# A three-helix minibinder against region 4 of sigma-70

The target was region 4 of sigma-70, the bacterial factor that guides RNA polymerase to promoters. The chemical problem was a mixed surface. Greasy side chains lay exposed along the target's helices, yet acids and arginines stood close around them. A binder had to cover the greasy part without stranding its own charges there, and had to meet the charged rim with suitable partners.

Nothing here was made or assayed: the structures and the effects on binding alike are computed predictions.

Target sequence: MEQEVKTENEQKKEYLRSYKDHVRRVNRISEEIKELREMMMSTKAINYDGMPHGSGGQGDLSGEVARIQGLIDELKRERGLRIMTYQDIARRIKKLRSRNEDDVLFYRYIKGMEWYEIAEQMHYSERWVLKIHGKALAHLELPEKEFIEVQ

Starting binder, 94 residues: SPSSAKRELYDAFAKYFEEALRRLVERARRRGREPSPDERTASRLLARAKRILRSGDGGSRSSLRKLSRLLISIMFLLRRIEREQEREKEKEKQ

This is the structural model for those sequences.
Amino acid sequence: MEQEVKTENEQKKEYLRSYKDHVRRVNRISEEIKELREMMMSTKAINYDGMPHGSGGQGDLSGEVARIQGLIDELKRERGLRIMTYQDIARRIKKLRSRNEDDVLFYRYIKGMEWYEIAEQMHYSERWVLKIHGKALAHLELPEKEFIEVQ
Amino acid sequence: SPSSAKRELYDAFAKYFEEALRRLVERARRRGREPSPDERTASRLLARAKRILRSGDGGSRSSLRKLSRLLISIMFLLRRIEREQEREKEKEKQ
Repeated sequence: MEQEVKTENEQKKEYLRSYKDHVRRVNRISEEIKELREMMMSTKAINYDGMPHGSGGQGDLSGEVARIQGLIDELKRERGLRIMTYQDIARRIKKLRSRNEDDVLFYRYIKGMEWYEIAEQMHYSERWVLKIHGKALAHLELPEKEFIEVQ
Repeated sequence: SPSSAKRELYDAFAKYFEEALRRLVERARRRGREPSPDERTASRLLARAKRILRSGDGGSRSSLRKLSRLLISIMFLLRRIEREQEREKEKEKQ
């Protein structure tokens, strides 16, 4: 039986990508809430010819309100996680002893730049930027490592 | 107060992560598997976060900083646990 095991470098890249993941989720949830509110406002503004709204209708709006409230709660969570993730990544990048490594990780994972854009920004070749990136990953510590206790 | 609001937010994160971890650990148990190293580590870190949240010092600047680091570590572990369990599920399908 073969097991696929993610390399430590892949785990470090997933950690570093987590900031942009939260940015995207915040944007997506924000848009979903906006669209639902607009649809609900449009539906309420349209007078359906002679049809009463929910004659037994204690649940008509409560379901939709609950759905929107759930999305609002999720948005608050993702906004908090976006900030916390940024601060943790920035702190760990600061622990690297190389400004080049710091800059490459920041441009790649915080700014979302492509390798050729980073190379242009730093005035290096792409090959050299990728070498700096590899050194940066080797020096980076996964977040849970700081809490592993020694007997 | 702002510190009280942040403490409440972190408490909500811990509860959310605790429920997620509970579901993942139970899924592993139903497959007859012992908890993985990551599952055990996430449990230990979550317990530590909950102790800080219950303490009288749980709203201090130092405690909130430690809570944020713990919660990030737990979140990353949960993502990794979920991905590993999905890989296990894919291998069972044939």

The modelled site centered on target residues L81, M84 and F147, with R77, D88 and R91 on neighboring turns and E14, E144 and E146 at the edges. The binder met it with three helices. From helix 1, Y10, F13 and Y16 reached M84, R77 and the ground between them. Helix 2 supplied L45, against F147. Helix 3 gave the longest stretch, from S68 to R83, with F76 set among Q11, E14, Y15, L142 and P143. Each mutation below was made in the current lead, which at the outset was the starting binder.

## L70K

L70, on helix 3 of the binder, rested against the target's F147. The mutation put a long, positively charged side chain in place of a compact greasy one.

It would seem that L70K left predicted affinity for the target lower, and the starting binder stayed the current lead. K70 still touched F147 in the model, so contact was not lost outright. The likely reason is that a charged amine was a poorer companion for an aromatic ring than leucine was.

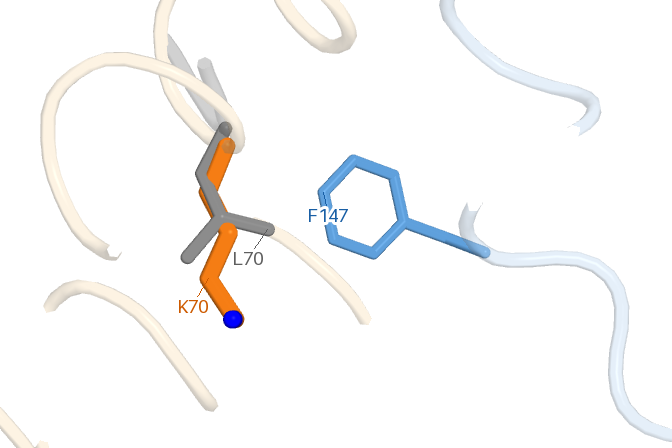
Close-up of L70K, with the old side chain in gray, the new one in orange and the target's F147 in blue. The close-ups each come from a single predicted structure, whose polar contacts are dashed; the description keeps to bonds found in a majority of the models.

## R87K

R87 lay further along helix 3, beyond the main contact stretch, and held no lasting contact with the target. Lysine kept the positive charge and changed the head group.

R87K left predicted binding to the target unchanged, and the lead was kept. K87 found no steady partner either. With the charge preserved and no contact at stake, little difference was to be expected.

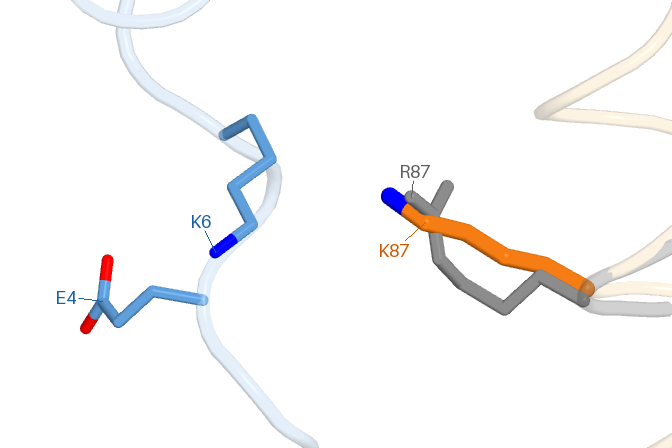
Close-up of R87K, with the target's E4 and K6 drawn.

## L70Y

This variant returned to position 70, where leucine again sat against the target's F147. Tyrosine was larger and aromatic, with a hydroxyl group but no charge.

When introduced into this binder, L70Y had no predicted effect on binding to the target, so L70 was retained. Y70 also lay against F147. Taken with L70K, this suggests that the position accepted a bulkier neutral side chain more readily than a charged one.

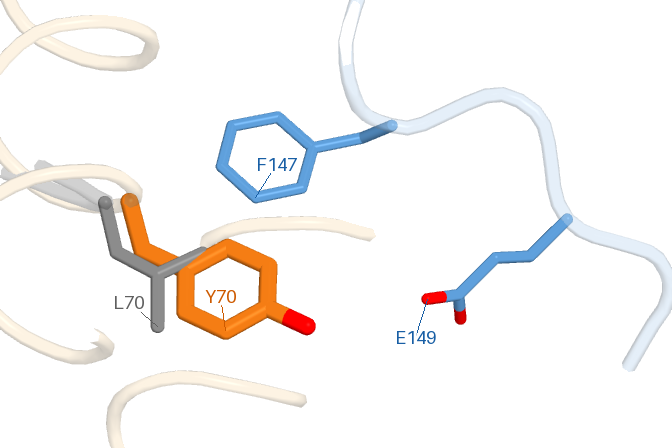
Close-up of L70Y, with the target's F147 and E149 drawn.

## F76K

F76 sat midway along the binding face of helix 3, touching the target's Q11, E14, Y15, L142 and P143. Lysine removed the ring and brought a positive charge into a neighborhood that held both greasy groups and an acid.

It would seem that F76K left affinity for the target far lower by prediction, and the variant was dropped. The binder settled in a different pose, in which K76 had only a marginal contact with the target's E38. The likely reason is that the greasy surface of the phenylalanine helped hold the original arrangement, and a charged chain could not replace it.

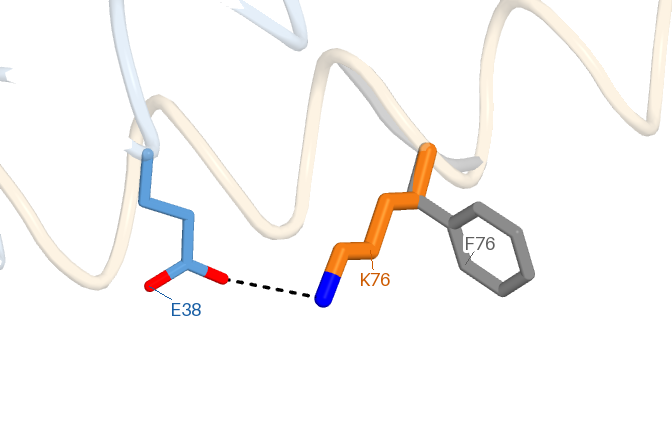
Close-up of F76K, with the old binder laid onto the new pose and the target's E38 drawn.

## R83H

R83, near the outer end of the helix 3 contact stretch, formed a salt bridge with the target's E14. Histidine was shorter and, at neutral pH, mostly uncharged.

R83H left predicted binding to the target unchanged, and R83 stayed in the lead. H83 kept no more than a faint contact with E14. The salt bridge therefore seems to have contributed little to the prediction, despite its tidy pairing of charges.

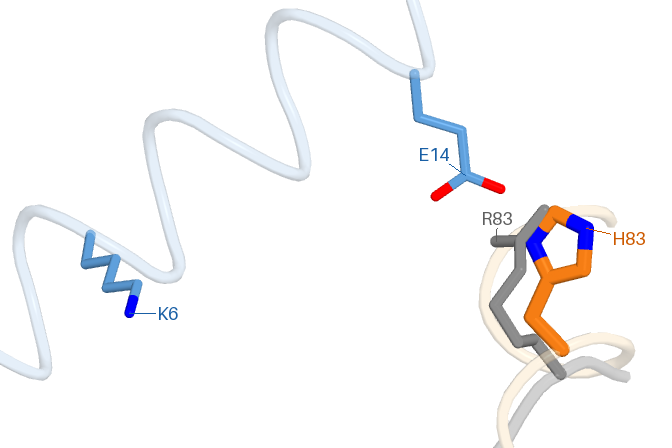
Close-up of R83H, with the target's K6 and E14 drawn.

## A12S

A12 was on helix 1, between the contact residues Y10 and F13, but had no steady contact with the target itself. Serine was nearly as small and added a hydroxyl group.

When introduced into this binder, A12S improved predicted binding to the target, and the variant became the current lead. S12 made no steady contact either, and no other contact was seen to change. The contacts do not explain the gain.

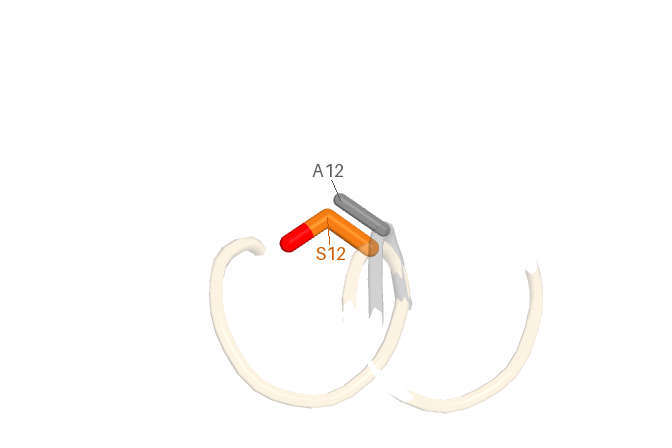
Close-up of A12S, where no target residue is close enough to be drawn.

## I72V

I72, on helix 3, lay against the target's M84, T85, D88 and P143. Valine kept the greasy, branched character but was one carbon smaller.

It would seem that I72V left predicted affinity for the target where it was, and the A12S variant remained the lead. V72 still touched M84 and D88, while the contacts with T85 and P143 were gone. The remaining greasy contact with M84 was probably enough to make up for the small loss of size.

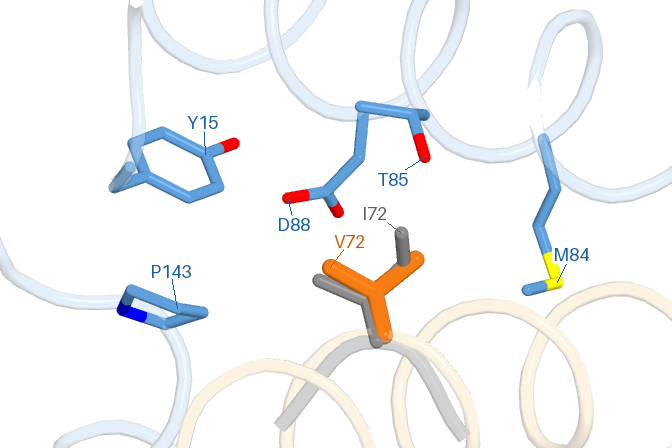
Close-up of I72V, with the target's Y15, M84, T85, D88 and P143 drawn.

## F13E

F13 was helix 1's broadest contact, covering the target's R77, G80, L81 and M84. Glutamate exchanged the ring for a negative charge, with the positively charged R77 among its possible neighbors.

F13E weakened predicted binding to the target, and F13 was kept. E13 touched only L81, and elsewhere the binder's R79 lost its salt bridge with the target's D21. An acid was probably ill suited to the greasy L81 and M84, and the model showed no pairing with R77 to compensate. The loss at R79 may also have played a part.

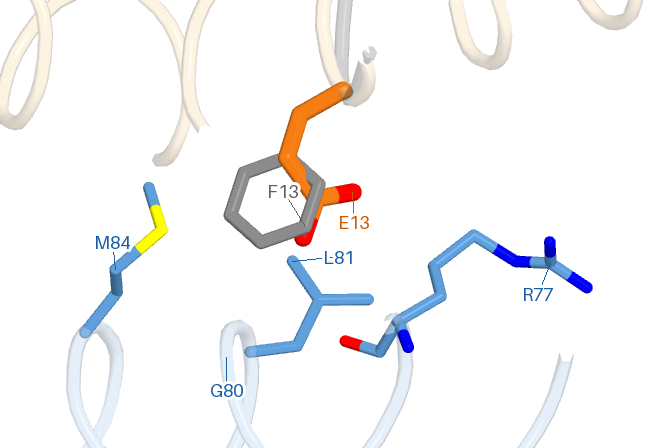
Close-up of F13E, with the target's R77, G80, L81 and M84 drawn.

## F13I

The same phenylalanine, with the same four target neighbors, was next exchanged for isoleucine, which was greasy like the original but smaller and not aromatic.

When introduced into this binder, F13I improved predicted binding to the target, and the variant, carrying both A12S and F13I, became the current lead. I13 held on to R77, L81 and M84 and gave up G80. Elsewhere the binder's R69 gained a salt bridge with the target's E146, and R80 leaned on E144 instead of Q11; S73 lost its contact with E144, and M75 its contact with L81. An aliphatic side chain evidently could serve here without a ring, but the contacts do not settle why it did better.

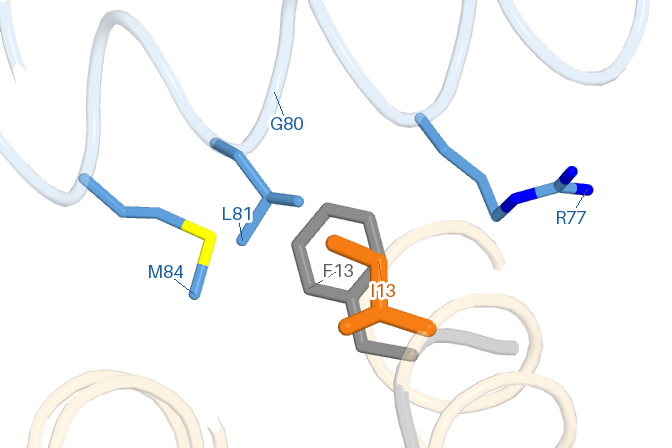
Close-up of F13I, with the target's R77, G80, L81 and M84 drawn.

## I13A

I13 now touched the target's R77, L81 and M84. Alanine stayed nonpolar but cut the side chain back to a single methyl group.

It would seem that I13A left affinity for the target far lower by prediction, and I13 was kept. A13 had only a slight contact with L81. The likely reason is size: the methyl group was too small to cover the greasy surface that isoleucine had covered.

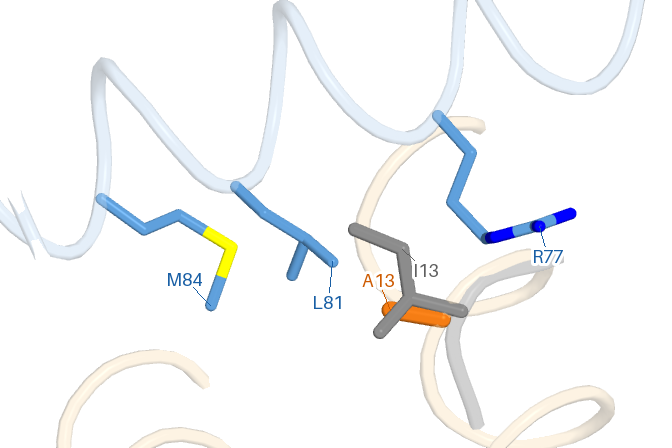
Close-up of I13A, with the target's R77, L81 and M84 drawn.

## T41Q

T41, on helix 2, had no steady contact with the target, although F147 was in the vicinity. Glutamine was longer and carried an uncharged polar amide.

T41Q left predicted binding to the target unchanged, and the lead stood. Q41 gained just a fleeting contact with F147. Added length with so little new contact would not be expected to matter much.

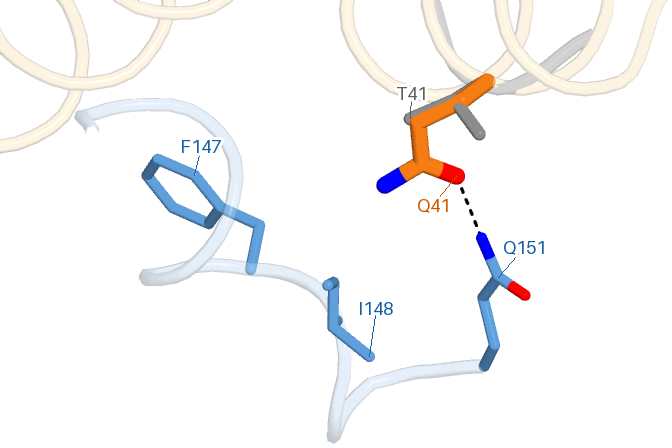
Close-up of T41Q, with the target's F147, I148 and Q151 drawn.

## R48H

R48, also on helix 2, only grazed the target's F147. Histidine shortened the side chain and removed most of its positive charge.

When introduced into this binder, R48H had no predicted effect on binding to the target, and R48 was retained. H48 had no steady contact. On helix 3, S73, M75 and R80 returned to E144, L81 and Q11 respectively, while R80 lost its packing against E144. Since the original contact was so slight, there was probably little to lose.

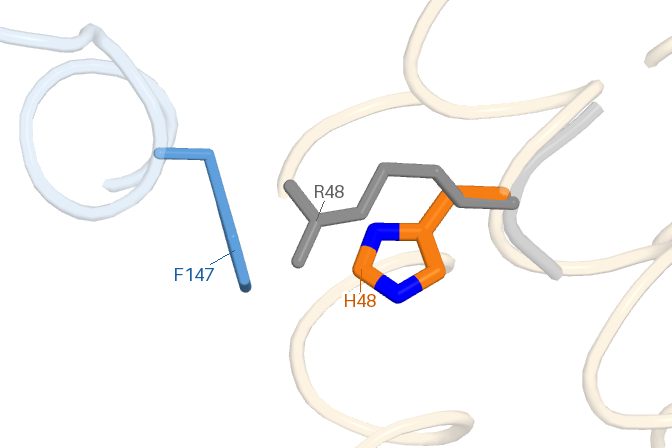
Close-up of R48H, with the target's F147 drawn.

## Y10F

Y10, on helix 1, lay against the target's M84. Phenylalanine kept the ring and removed only the hydroxyl group.

It would seem that Y10F left predicted affinity for the target where it was, and Y10 stayed. F10 lay against M84 as well. The ring, common to both side chains, probably supplied the contact that counted, with the hydroxyl adding little.

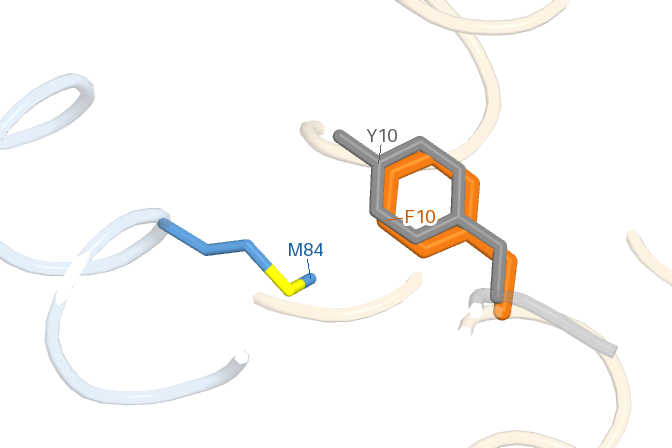
Close-up of Y10F, with the target's M84 drawn.

## R69K

R69, on helix 3, rested on the target's R91 and F147 and formed a salt bridge with E146, though its charge also sat close to the like charge of R91. Lysine kept the charge on a different head group.

R69K left predicted binding to the target unchanged, and R69 was kept. K69 still touched R91 and F147, but the salt bridge with E146 was gone. S73 and M75 picked up E144 and H22, and R80 exchanged its packing on E144 for Q11. The salt bridge does not appear to have been essential.

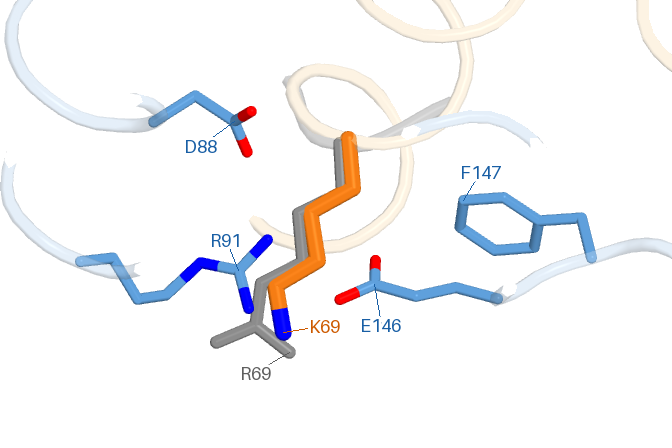
Close-up of R69K, with the target's D88, R91, E146 and F147 drawn.

## L45F

L45 was helix 2's main contact, set against the target's F147. Phenylalanine was larger and aromatic, and equally free of charge.

When introduced into this binder, L45F had no predicted effect on binding to the target, so L45 remained. F45 touched E144 as well as F147, and the smaller contacts of S73, M75 and R80 shifted again. Both side chains were greasy enough to suit F147, which may be why the extra size made no difference.

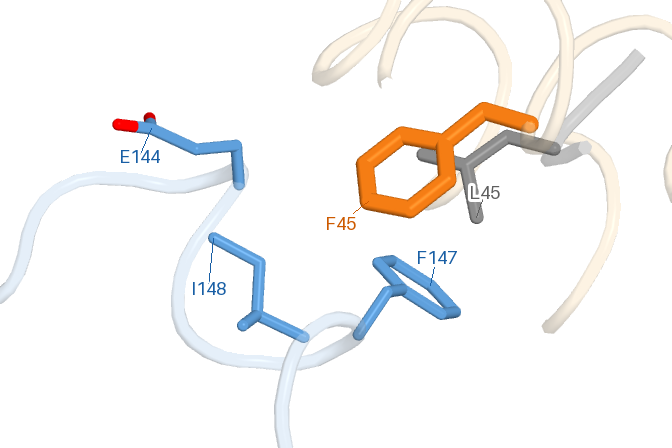
Close-up of L45F, with the target's E144, F147 and I148 drawn.

## R83S

R83 still paired with the target's E14 through a salt bridge and close packing. Serine was short, neutral and polar.

It would seem that R83S left predicted affinity for the target where it was, and R83 was retained. S83 formed a hydrogen bond to the target's K6 in place of the contact with E14, and S73 gained E144. As with histidine, losing the arginine's charge carried no visible penalty.

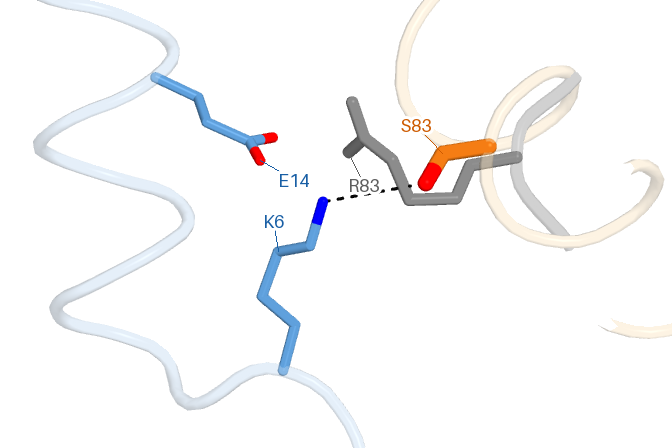
Close-up of R83S, with the target's K6 and E14 drawn.

## The resulting design

The overall best was the starting binder with A12S and F13I, predicted to bind better than the start, with a confidently modelled interface.

Final binder sequence: SPSSAKRELYDSIAKYFEEALRRLVERARRRGREPSPDERTASRLLARAKRILRSGDGGSRSSLRKLSRLLISIMFLLRRIEREQEREKEKEKQ

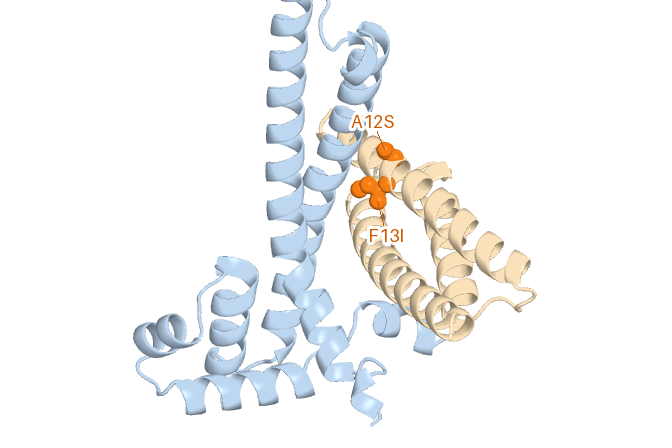
The whole final complex, with the target in pale blue, the binder in pale orange and the side chains that differ from the start as orange spheres.

## What this site asks of a binder

The predictions favored a greasy core built from two helices. Position 13 needed a side chain with real bulk and no charge: isoleucine did better than phenylalanine, while glutamate and alanine both fell short. Position 76 held phenylalanine against Q11, Y15, L142 and P143, and lysine there cost the whole pose; other greasy residues were not tried.

Around that core the demands were looser. Against F147, position 70 accepted leucine or tyrosine but not lysine, and position 45 accepted leucine or phenylalanine. Against M84, position 10 needed no hydroxyl on its ring, and position 72 tolerated valine.

The charged rim gave less than its salt bridges promised. E14's partner at position 83 could be replaced by histidine or serine, and position 69 managed without its link to E146. R79 and R80, which faced D21 and E144, were never mutated, so their worth remains open. The gain from A12S, away from the interface, is a reminder that contacts alone did not account for everything.

For this target, then, the predictions favor filling the ground over L81 and M84 with a mid-sized aliphatic side chain, keeping neutral greasy groups against F147, and avoiding charge at positions 13, 70 and 76.